# Designing a nanobody against a putative acetyltransferase

The target was a putative acetyltransferase from Pseudoxanthomonas.

Target sequence: MPTLRLYRPDDASTLADLYARSVVHYGPRAYTAVQVSAWAATATLEGTEARCIDGRHVLVAQDADGSVLGFGDMEDDGHLDFLYIAPEAEGMRLGSLLYAALEAHALHLHVPRIFVEASELSRPLFERRGFLMLGRNDLSLGGVAIHNYRMEKRLPE

Starting nanobody, numbered sequentially along its chain: EVQLVESGGGLVQPGGSLRLSCAASGFSISDYRISWVRQAPGKGLEWIGRINKSGSISYNPSLKSLVTISRDNSKNTLYLQMNSLRAEDTATYYCATFGTFLGSYNGQDYWGQGTTVTVSS

The two are predicted to dock like this:
């Protein structure tokens, strides 16, 4: 059974690598090769580290041998920015495990809602968790047109 | 093209104050979450604070009493006011917007070139 732990500074390179590997593995299921490449290219060490040190709550999923299998975050305003699962952990329901822990943290923060910009890959998870679709977001990554969905879930007071 | 340019760095005495500017071009500063980050010589990155699109501000708790972030949308500029400066505040100071697939209109990270603050006595 994988366990969840807090981010440590030494994780940054592992998480940037996991982010890129996850996008390359899962992304083709809903996005073109050019879109996947553009998305994976956003997985820089510097960008990953800068986000993970900005006071947000970062959880890392790890197996018994110490292998990092996934990670996700929760910012102090209820924004969930990262939710990535390693290719080797496919089918282990770690996305659900991470999300449940991140929602618990958001409830502890007393934020009024959780909000995300869900890819086609993650949208079904958020729909099953009771998120409402607010709209489609069309954006550009390195000149490549791509989309995600703005979604939110209101939390009890 | 998107550009962030920091200015206002320099040499300052311990106990002094300094205001840094981050001028944005190619986008409206009010549409982005923008952070101040610093890096002391030979050390890793240290987050100072962030202004959200709403205008709300979050600070690194260890720096909160020493810094103030503000935004002037009419000048498309973010500011970092620093007070009671100490030798350990010597660093290069960056403003940055972090693009994710989800969090930026262009989806890319943008960093300024940095402005250097030296606190010397």
């Amino acid at each position: 059974m994988p366990t969840l732990r807090l981010y440590r500074p030494d994780d940054a390179s592992t998480l940037a690598d996991l982010y890129a590997r996850s996008v390359v593995h899962y992304g083709p299921r809903a996005y073109t090769a050019v879109q996947v490449s553009a998305w994976a290219a956003t997985a820089t060490l510097e960008g990953t580290e800068a986000r993970c040190i900005d006071g947000r709550h970062v959880l890392v999923a790890q197996d018994a041998d110490g292998s990092v299998l996934g990670f996700g975050d929760m910012e102090d305003d209820g924004h969930l920015d990262f939710l990535y699962i390693a290719p080797e952990a496919e089918g282990m329901r770690l996305g659900s495990l991470l999300y449940a822990a991140l929602e618990a943290h958001a409830l502890h923060l007393h934020v009024p809602r959780i909000f995300v910009e869900a890819s086609e890959l993650s949208r079904p998870l958020f729909e099953r968790r009771g998120f409402l679709m607010l709209g489609r977001n069309d954006l550009s990554l390195g000149g490549v047109a791509i989309h995600n969905y703005r979604m939110e879930k209101r939390l009890p007071e | 093209e998107v550009q962030l340019v920091e200015s206002g760095g320099g040499l300052v005495q311990p106990g002094g104050s300094l205001r840094l500017s981050c001028a944005a071009s190619g986008f409206s500063i009010s549409d982005y979450r923008i952070s101040w980050v610093r890096q002391a010589p030979g050390k890793g990155l240290e987050w100072i604070g962030r202004i959200n699109k709403s205008g709300s501000i979050s600070y690194n708790p260890s720096l909160k009493s020493l810094v103030t972030i503000s935004r002037d949308n009419s000048k498309n500029t973010l500011y970092l006011q620093m007070n009671s400066l100490r030798a350990e505040d010597t660093a290069t100071y960056y403003c940055a917007t972090f693009g994710t697939f989800l969090g930026s209109y262009n989806g890319q990270d943008y960093w300024g070139q940095g402005t250097t603050v030296t606190v010397s006595s």

All structures and binding outcomes described here were computed predictions, and none was measured in an experiment.

## The CDR3 loop and neighbouring CDR2

The first candidate changed the binder's Leu102 to Phe, with no real predicted consequence for complex formation. In the starting design, which served as the baseline, this CDR3 leucine rested against target Asn148. The larger, aromatic phenylalanine lay against target Trp39 and Ser119 instead. One set of contacts apparently replaced another of similar worth, and the baseline kept its leucine.

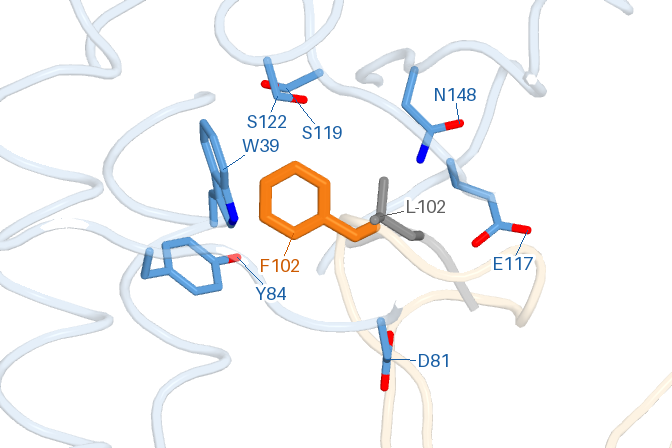
Binder Leu102 to Phe, with the old side chain in gray, the new one in orange and target residues, including Trp39, Ser119 and Asn148, in blue. Only one of the repeated predictions is pictured each time, with dashes for its possible hydrogen bonds; only those that persist from model to model count as bonds in the text.

Next to the baseline, a candidate changing Gly99 to Ala in CDR3 was predicted to bind about equally well. The glycine had made a backbone hydrogen bond to target Arg51, which the alanine only grazed. Elsewhere, the binder's framework residue Leu45 gained contact with target Glu49, while binder Arg50 lost its salt bridge to target Glu75. These shifts may have cancelled, and the change was not kept.

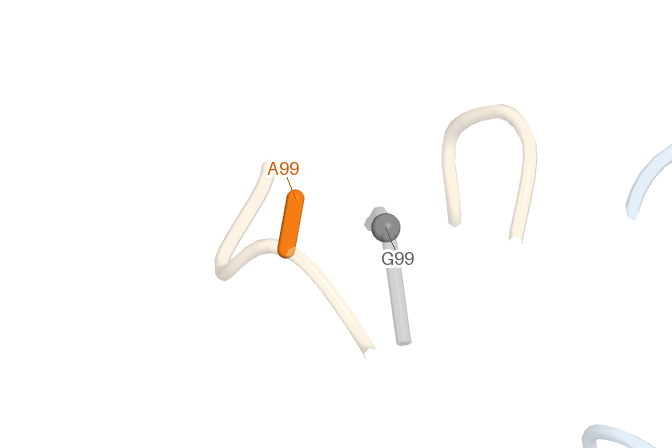
Binder Gly99 to Ala, with the old binder laid onto the new pose and no target residue near enough to draw.

Changing Asn52 to Asp in CDR2 and Ser104 to Tyr in CDR3 gave a binder expected to be on par with the baseline. The original residues had only brushed target Asp77 and Leu139, respectively, and neither replacement found a steady partner. Binder Arg50 lost its salt bridge to target Glu75, binder Ser58 lost its hydrogen bond to target Asp76, and binder Arg33 came near the like charge of target Arg56. The contacts did not explain why this cost so little. The baseline stayed as it was.

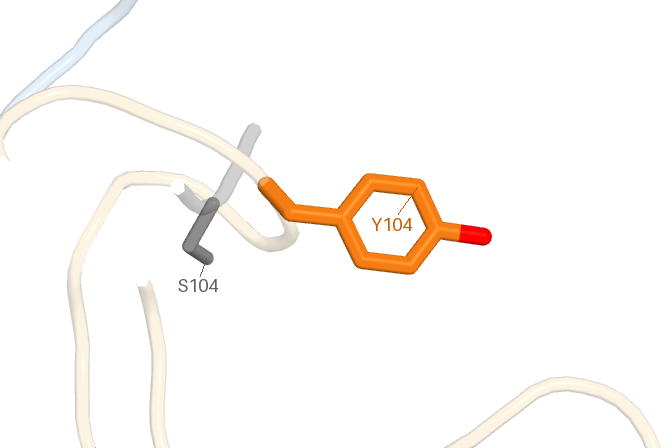
Binder Ser104 to Tyr, with no target residue close enough to be shown.

Changing Phe101 to Pro together with Leu102 to Phe made no clear difference to predicted complex formation. Binder Phe101 had leaned on target Trp39 and formed a backbone hydrogen bond to target Asn148. Proline, which has neither an aromatic ring nor a backbone NH, held no lasting contact, and the new Phe102 only skimmed target Glu117 and Asn137. The contacts alone would have suggested a loss, so they left this result unexplained. Neither change was adopted.

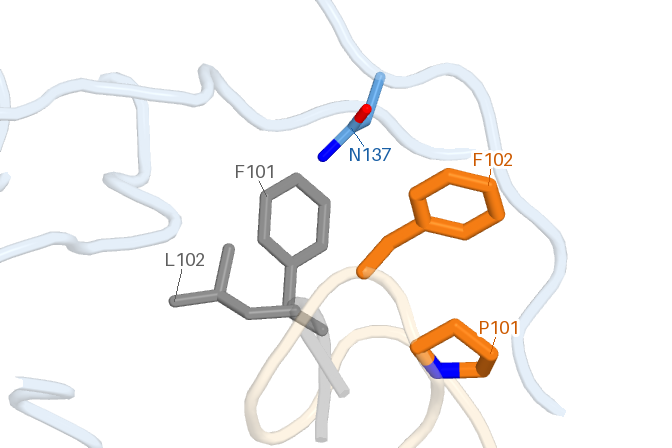
Binder Phe101 to Pro and Leu102 to Phe near target Asn137, with the old binder laid onto the new pose.

Another candidate combined Phe98 to Glu, Phe101 to Val, Asn106 to Thr and Gly107 to Tyr, and it was predicted to bind worse than the baseline. It could not be placed reliably on the target, so only the old contacts were informative. Binder Phe98 had covered target Ala50 and Arg51, and binder Phe101 had met target Trp39, while binder positions 106 and 107 lay lightly against the target around Ser140 and Leu141. Removing aromatic packing or crowding the glycine's site could each have hurt, but no single change could be blamed. The set was dropped.

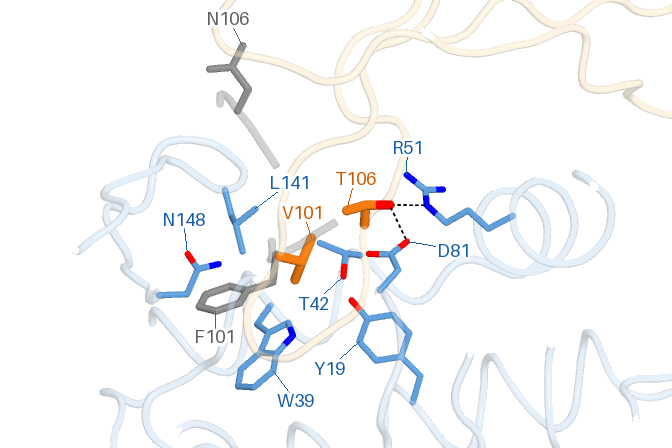
Binder Phe101 to Val and Asn106 to Thr, with target residues including Trp39, Thr42, Leu141 and Asn148.

With Gly107 to Val and Asp109 to Trp, the binder was expected to hold more loosely than the baseline. Again there was no trustworthy model of the complex. Binder Asp109 had formed a salt bridge with target Arg51, which an uncharged tryptophan could not reproduce, and valine put a branched side chain where glycine had none. Either could have caused the loss, and both were discarded.

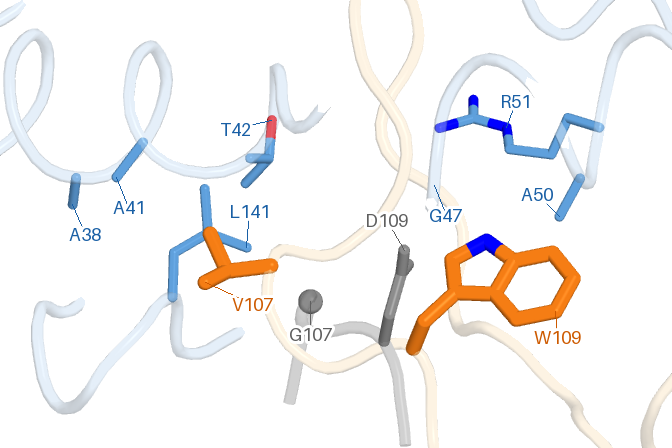
Binder Gly107 to Val and Asp109 to Trp, with target residues including Thr42, Ala50, Arg51 and Leu141.

A candidate carrying Thr100 to Ser, Phe101 to Ile, Leu102 to Phe and Tyr105 to Lys brought a predicted gain in complex formation. Binder Ser100 gave up the threonine's packing against target Arg51 and Asp81, but kept the hydrogen bond to Asp81 and added one to target Glu117. Binder Ile101 settled against target Thr42. The former partners of position 101, target Trp39 and Asn148, passed to binder Phe102, which also met target Glu117 and made a backbone hydrogen bond to target Asn137. Binder Lys105 stayed peripheral, and binder Arg50 lost its salt bridge to target Glu75.

Since Leu102 to Phe had been neutral alone, the gain presumably needed at least one of the other changes, perhaps through a better fit of the whole loop. All four entered the new baseline.

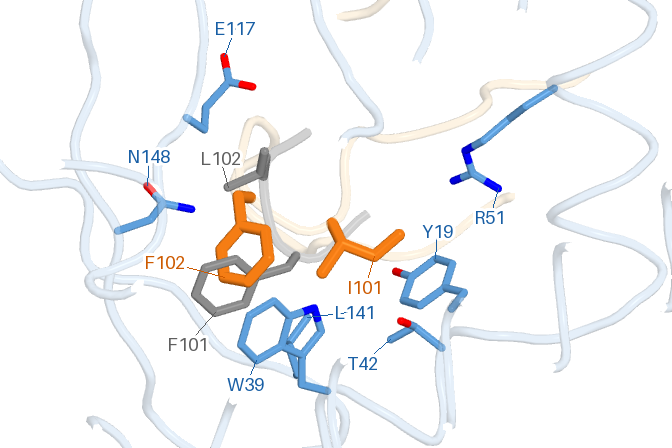
Binder Phe101 to Ile and Leu102 to Phe, with target residues including Trp39, Thr42, Glu117 and Asn148.

Next to this baseline, a candidate with Ser58 to Tyr, Lys105 to Leu, Asn106 to His and Gly107 to Trp was predicted to bind far worse. No dependable pose emerged. Binder Ser58 had hydrogen-bonded to target Asp76, and binder residues 105 to 107 had made only glancing contact with the target strand from Leu139 to Leu141. Light contact need not mean spare room, and tryptophan may have been too large or too restrictive for the loop, although its effect was not isolated. None of the changes was kept.

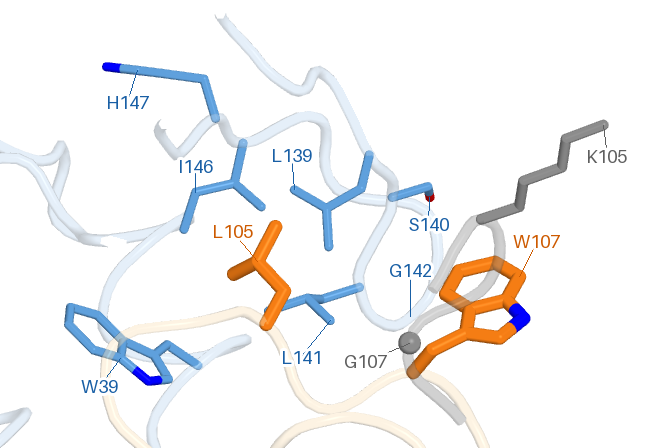
Binder Lys105 to Leu and Gly107 to Trp, laid onto the earlier design's pose near target residues including Leu139, Ser140 and Leu141.

Combining Gly99 to Ala, Ile101 to Phe, Ser104 to Asp and Asp109 to Ile gave a binder expected to be far looser than the baseline. Its position on the target was also uncertain. The changes replaced the isoleucine that had rested on target Thr42, put a negative charge near the nonpolar target Leu139, and removed the acidic partner of target Arg51. As in the earlier candidate lacking binder Asp109, the missing salt bridge was a plausible but unproven cause. The baseline was retained.

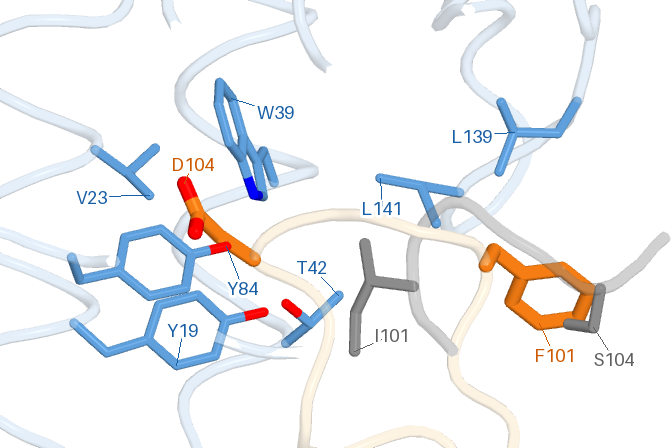
Binder Ile101 to Phe and Ser104 to Asp, laid onto the earlier design's pose near target residues including Trp39, Thr42 and Leu139.

Changing Phe102 back to Leu left predicted complex formation about the same. The leucine still touched target Trp39 and Asn148, met target Ser119 and Ile146 in place of Glu117, and made its backbone hydrogen bond to target Asn148 instead of Asn137. The two hydrophobic side chains had now been interchangeable in two different versions of the loop, suggesting that this patch did not require a ring. Phe102 remained in the baseline.

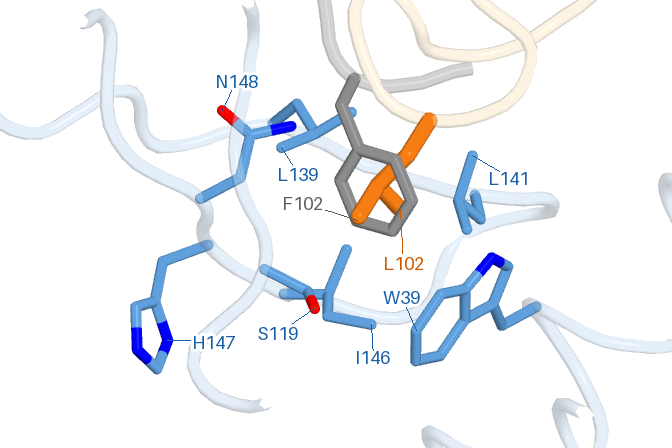
Binder Phe102 to Leu, with target residues including Trp39, Ser119, Ile146 and Asn148.

## CDR2 and the target loop from Glu75 to Asp77

Compared with the baseline, the candidate with Asn52 to Arg and Ser58 to Lys was predicted to bind better. Binder Asn52 had lacked a steady partner, whereas arginine formed salt bridges with target Glu75, Asp76 and Asp77 and lay against Asp77. At binder position 58, a hydrogen bond to target Asp76 became a salt bridge. In exchange, binder Arg33 lost its bridge to target Asp77 and approached target Arg56, binder Trp47 left target Gly55, and binder Arg50 lost a hydrogen bond to the backbone of target Asp54.

Long, positively charged side chains suited this run of acidic residues, and their new interactions probably outweighed the losses. Both changes were carried forward, with their separate shares unknown.

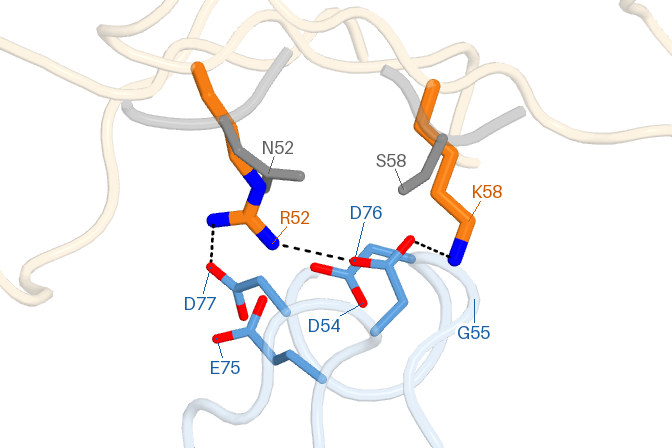
Binder Asn52 to Arg and Ser58 to Lys, with target Asp54, Gly55, Glu75, Asp76 and Asp77.

## CDR3 and the target strands around Glu117

Changing Gly103 to Arg and Gly107 to Ala produced a binder expected to be tighter than the baseline. Binder Gly103 had scarcely reached target Leu139. The arginine lay along target His79, Phe115 and Glu117 and formed a salt bridge with Glu117, using both its length and its charge. Binder Ala107 remained at the margin, just touching target Leu141. Binder Arg33 gained a salt bridge to target Asp54, and binder Phe102 picked up target Leu139 and recovered its backbone hydrogen bond to target Asn137. Binder Trp111 lost contact with target Glu46.

The contacts pointed toward the arginine, but neither change was tested alone. Both joined the baseline.

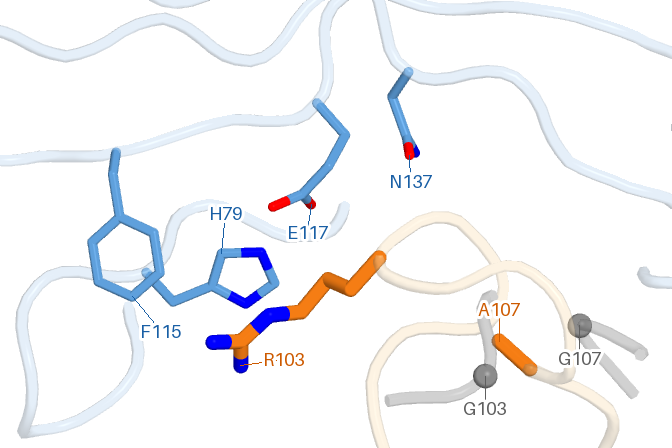
Binder Gly103 to Arg and Gly107 to Ala, with the old binder laid onto the new pose and target His79, Phe115, Glu117 and Asn137 drawn.

## The base of CDR3 and the target helix around Arg51

The single change of Phe98 to Ile yielded a predicted gain in complex formation. The phenylalanine had contacted target Ala50, Arg51 and Asp54, with a backbone hydrogen bond to Arg51. Isoleucine kept only the packing against Ala50 and Arg51, and binder Lys58 lost a hydrogen bond to the backbone of target Gly55. The contacts therefore did not explain the gain, though a compact, branched side chain may have sat more comfortably against the helix. Ile98 became part of the baseline.

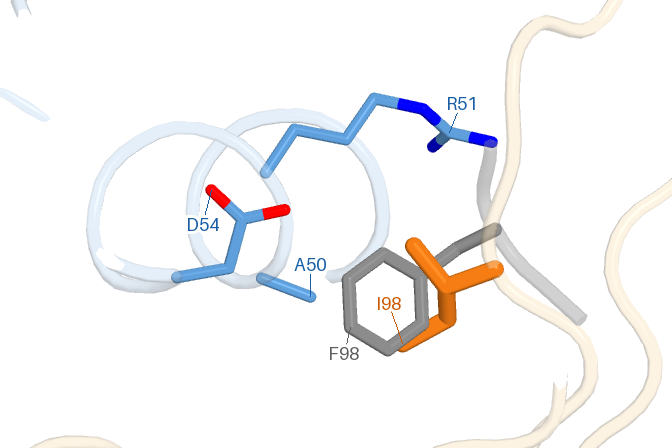
Binder Phe98 to Ile beside target Ala50, Arg51 and Asp54.

## CDR1 and the middle of CDR3

Against that baseline, a candidate with Arg33 to Lys, Ile101 to Leu, Phe102 to Ile and Ala107 to Val was predicted to bind far worse. In CDR1, Lys33 preserved the salt bridges to target Asp54 and Glu75, so the visible losses lay in CDR3. Binder Leu101 kept target Thr42 but lost target Arg51. Binder Ile102 met only target Glu117, giving up the packing with target Trp39, Leu139 and Leu141 and the backbone hydrogen bonds to target Asn137 and Asn148. Binder Val107 had no stable contact, and binder Arg103 lost its salt bridge to target Glu117. Changes that each looked conservative seemed together to have unseated the loop, and they were rejected.

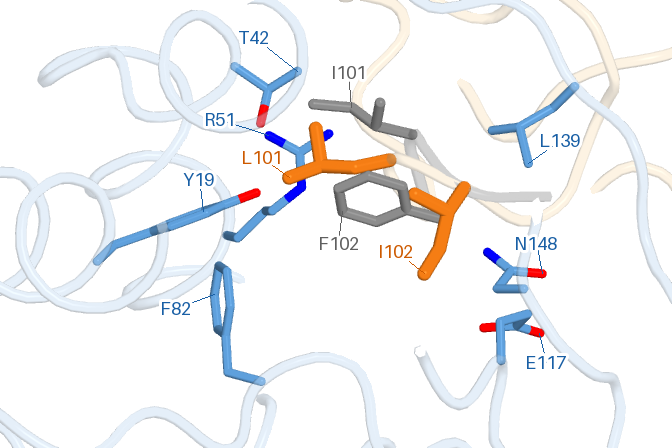
Binder Ile101 to Leu and Phe102 to Ile, with target residues including Thr42, Arg51, Glu117 and Leu139.

With Phe102 to Tyr and Ala107 to Leu, the binder was expected to be looser than the baseline. Binder Leu107 gained packing against target Leu139 and Leu141, both former partners of binder Phe102, while Tyr102 made no steady contact at all. Binder Ile101 came away from target Thr42 and Arg51, and binder Arg103 lost its packing against target Glu117. The tyrosine hydroxyl may have been hard to bury, or the leucine may have displaced the ring. Neither change was kept.

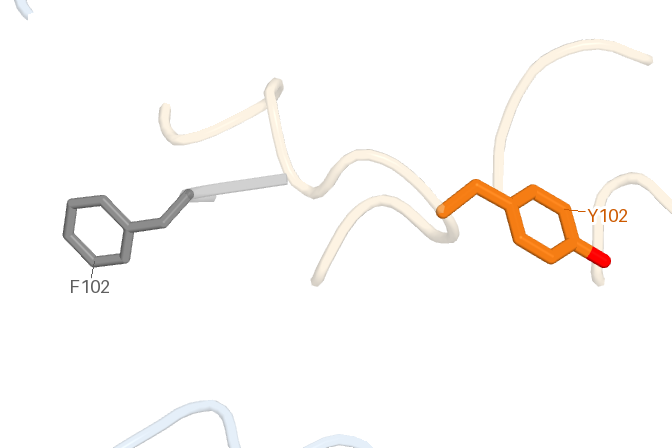
Binder Phe102 to Tyr, with the old binder laid onto the new pose and no target residue within drawing range.

## The whole interface

The best design overall was the baseline established by Phe98 to Ile, and it was predicted to bind far better than the starting nanobody, with a confidently modelled interface. It differed from the start by Arg52, Lys58, Ile98, Ser100, Ile101, Phe102, Arg103, Lys105 and Ala107.

Final sequence: EVQLVESGGGLVQPGGSLRLSCAASGFSISDYRISWVRQAPGKGLEWIGRIRKSGSIKYNPSLKSLVTISRDNSKNTLYLQMNSLRAEDTATYYCATIGSIFRSKNAQDYWGQGTTVTVSS

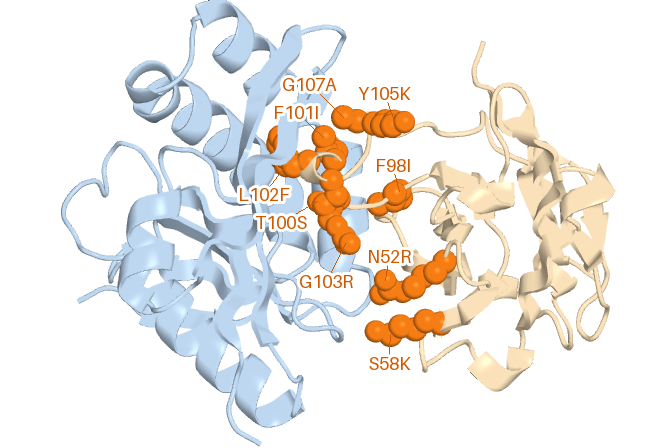
The whole final complex, with the target in pale blue, the binder in pale orange and the side chains that differ from the start as orange spheres.

The predictions favored positive side chains facing the target's acidic residues. Binder Arg52 and Lys58 paired with target Asp76, and Arg52 also reached target Asp77. Binder Arg33 paired with target Asp54 and Glu75, and binder Arg103 with target Glu117. The polarity was reversed at target Arg51, whose partner was binder Asp109, while a small hydroxyl side chain at binder position 100 served target Asp81.

Among the hydrophobic positions, the predictions preferred isoleucine to phenylalanine at binder position 98, against target Ala50 and Arg51. The favored loop placed Ile101 on target Thr42 and Phe102 on target Trp39, with leucine doing as well at 102 wherever the two were compared. The binder's framework residues Leu45, Trp47 and Trp111, which were never varied, supplied packing along the target from Glu46 to Asp54.

The predictions argued against replacing binder Asp109, putting isoleucine or tyrosine at position 102, or using anything larger than alanine at position 107. Every candidate that did so was predicted to bind worse, although each also carried other changes, so these cautions remained inferences.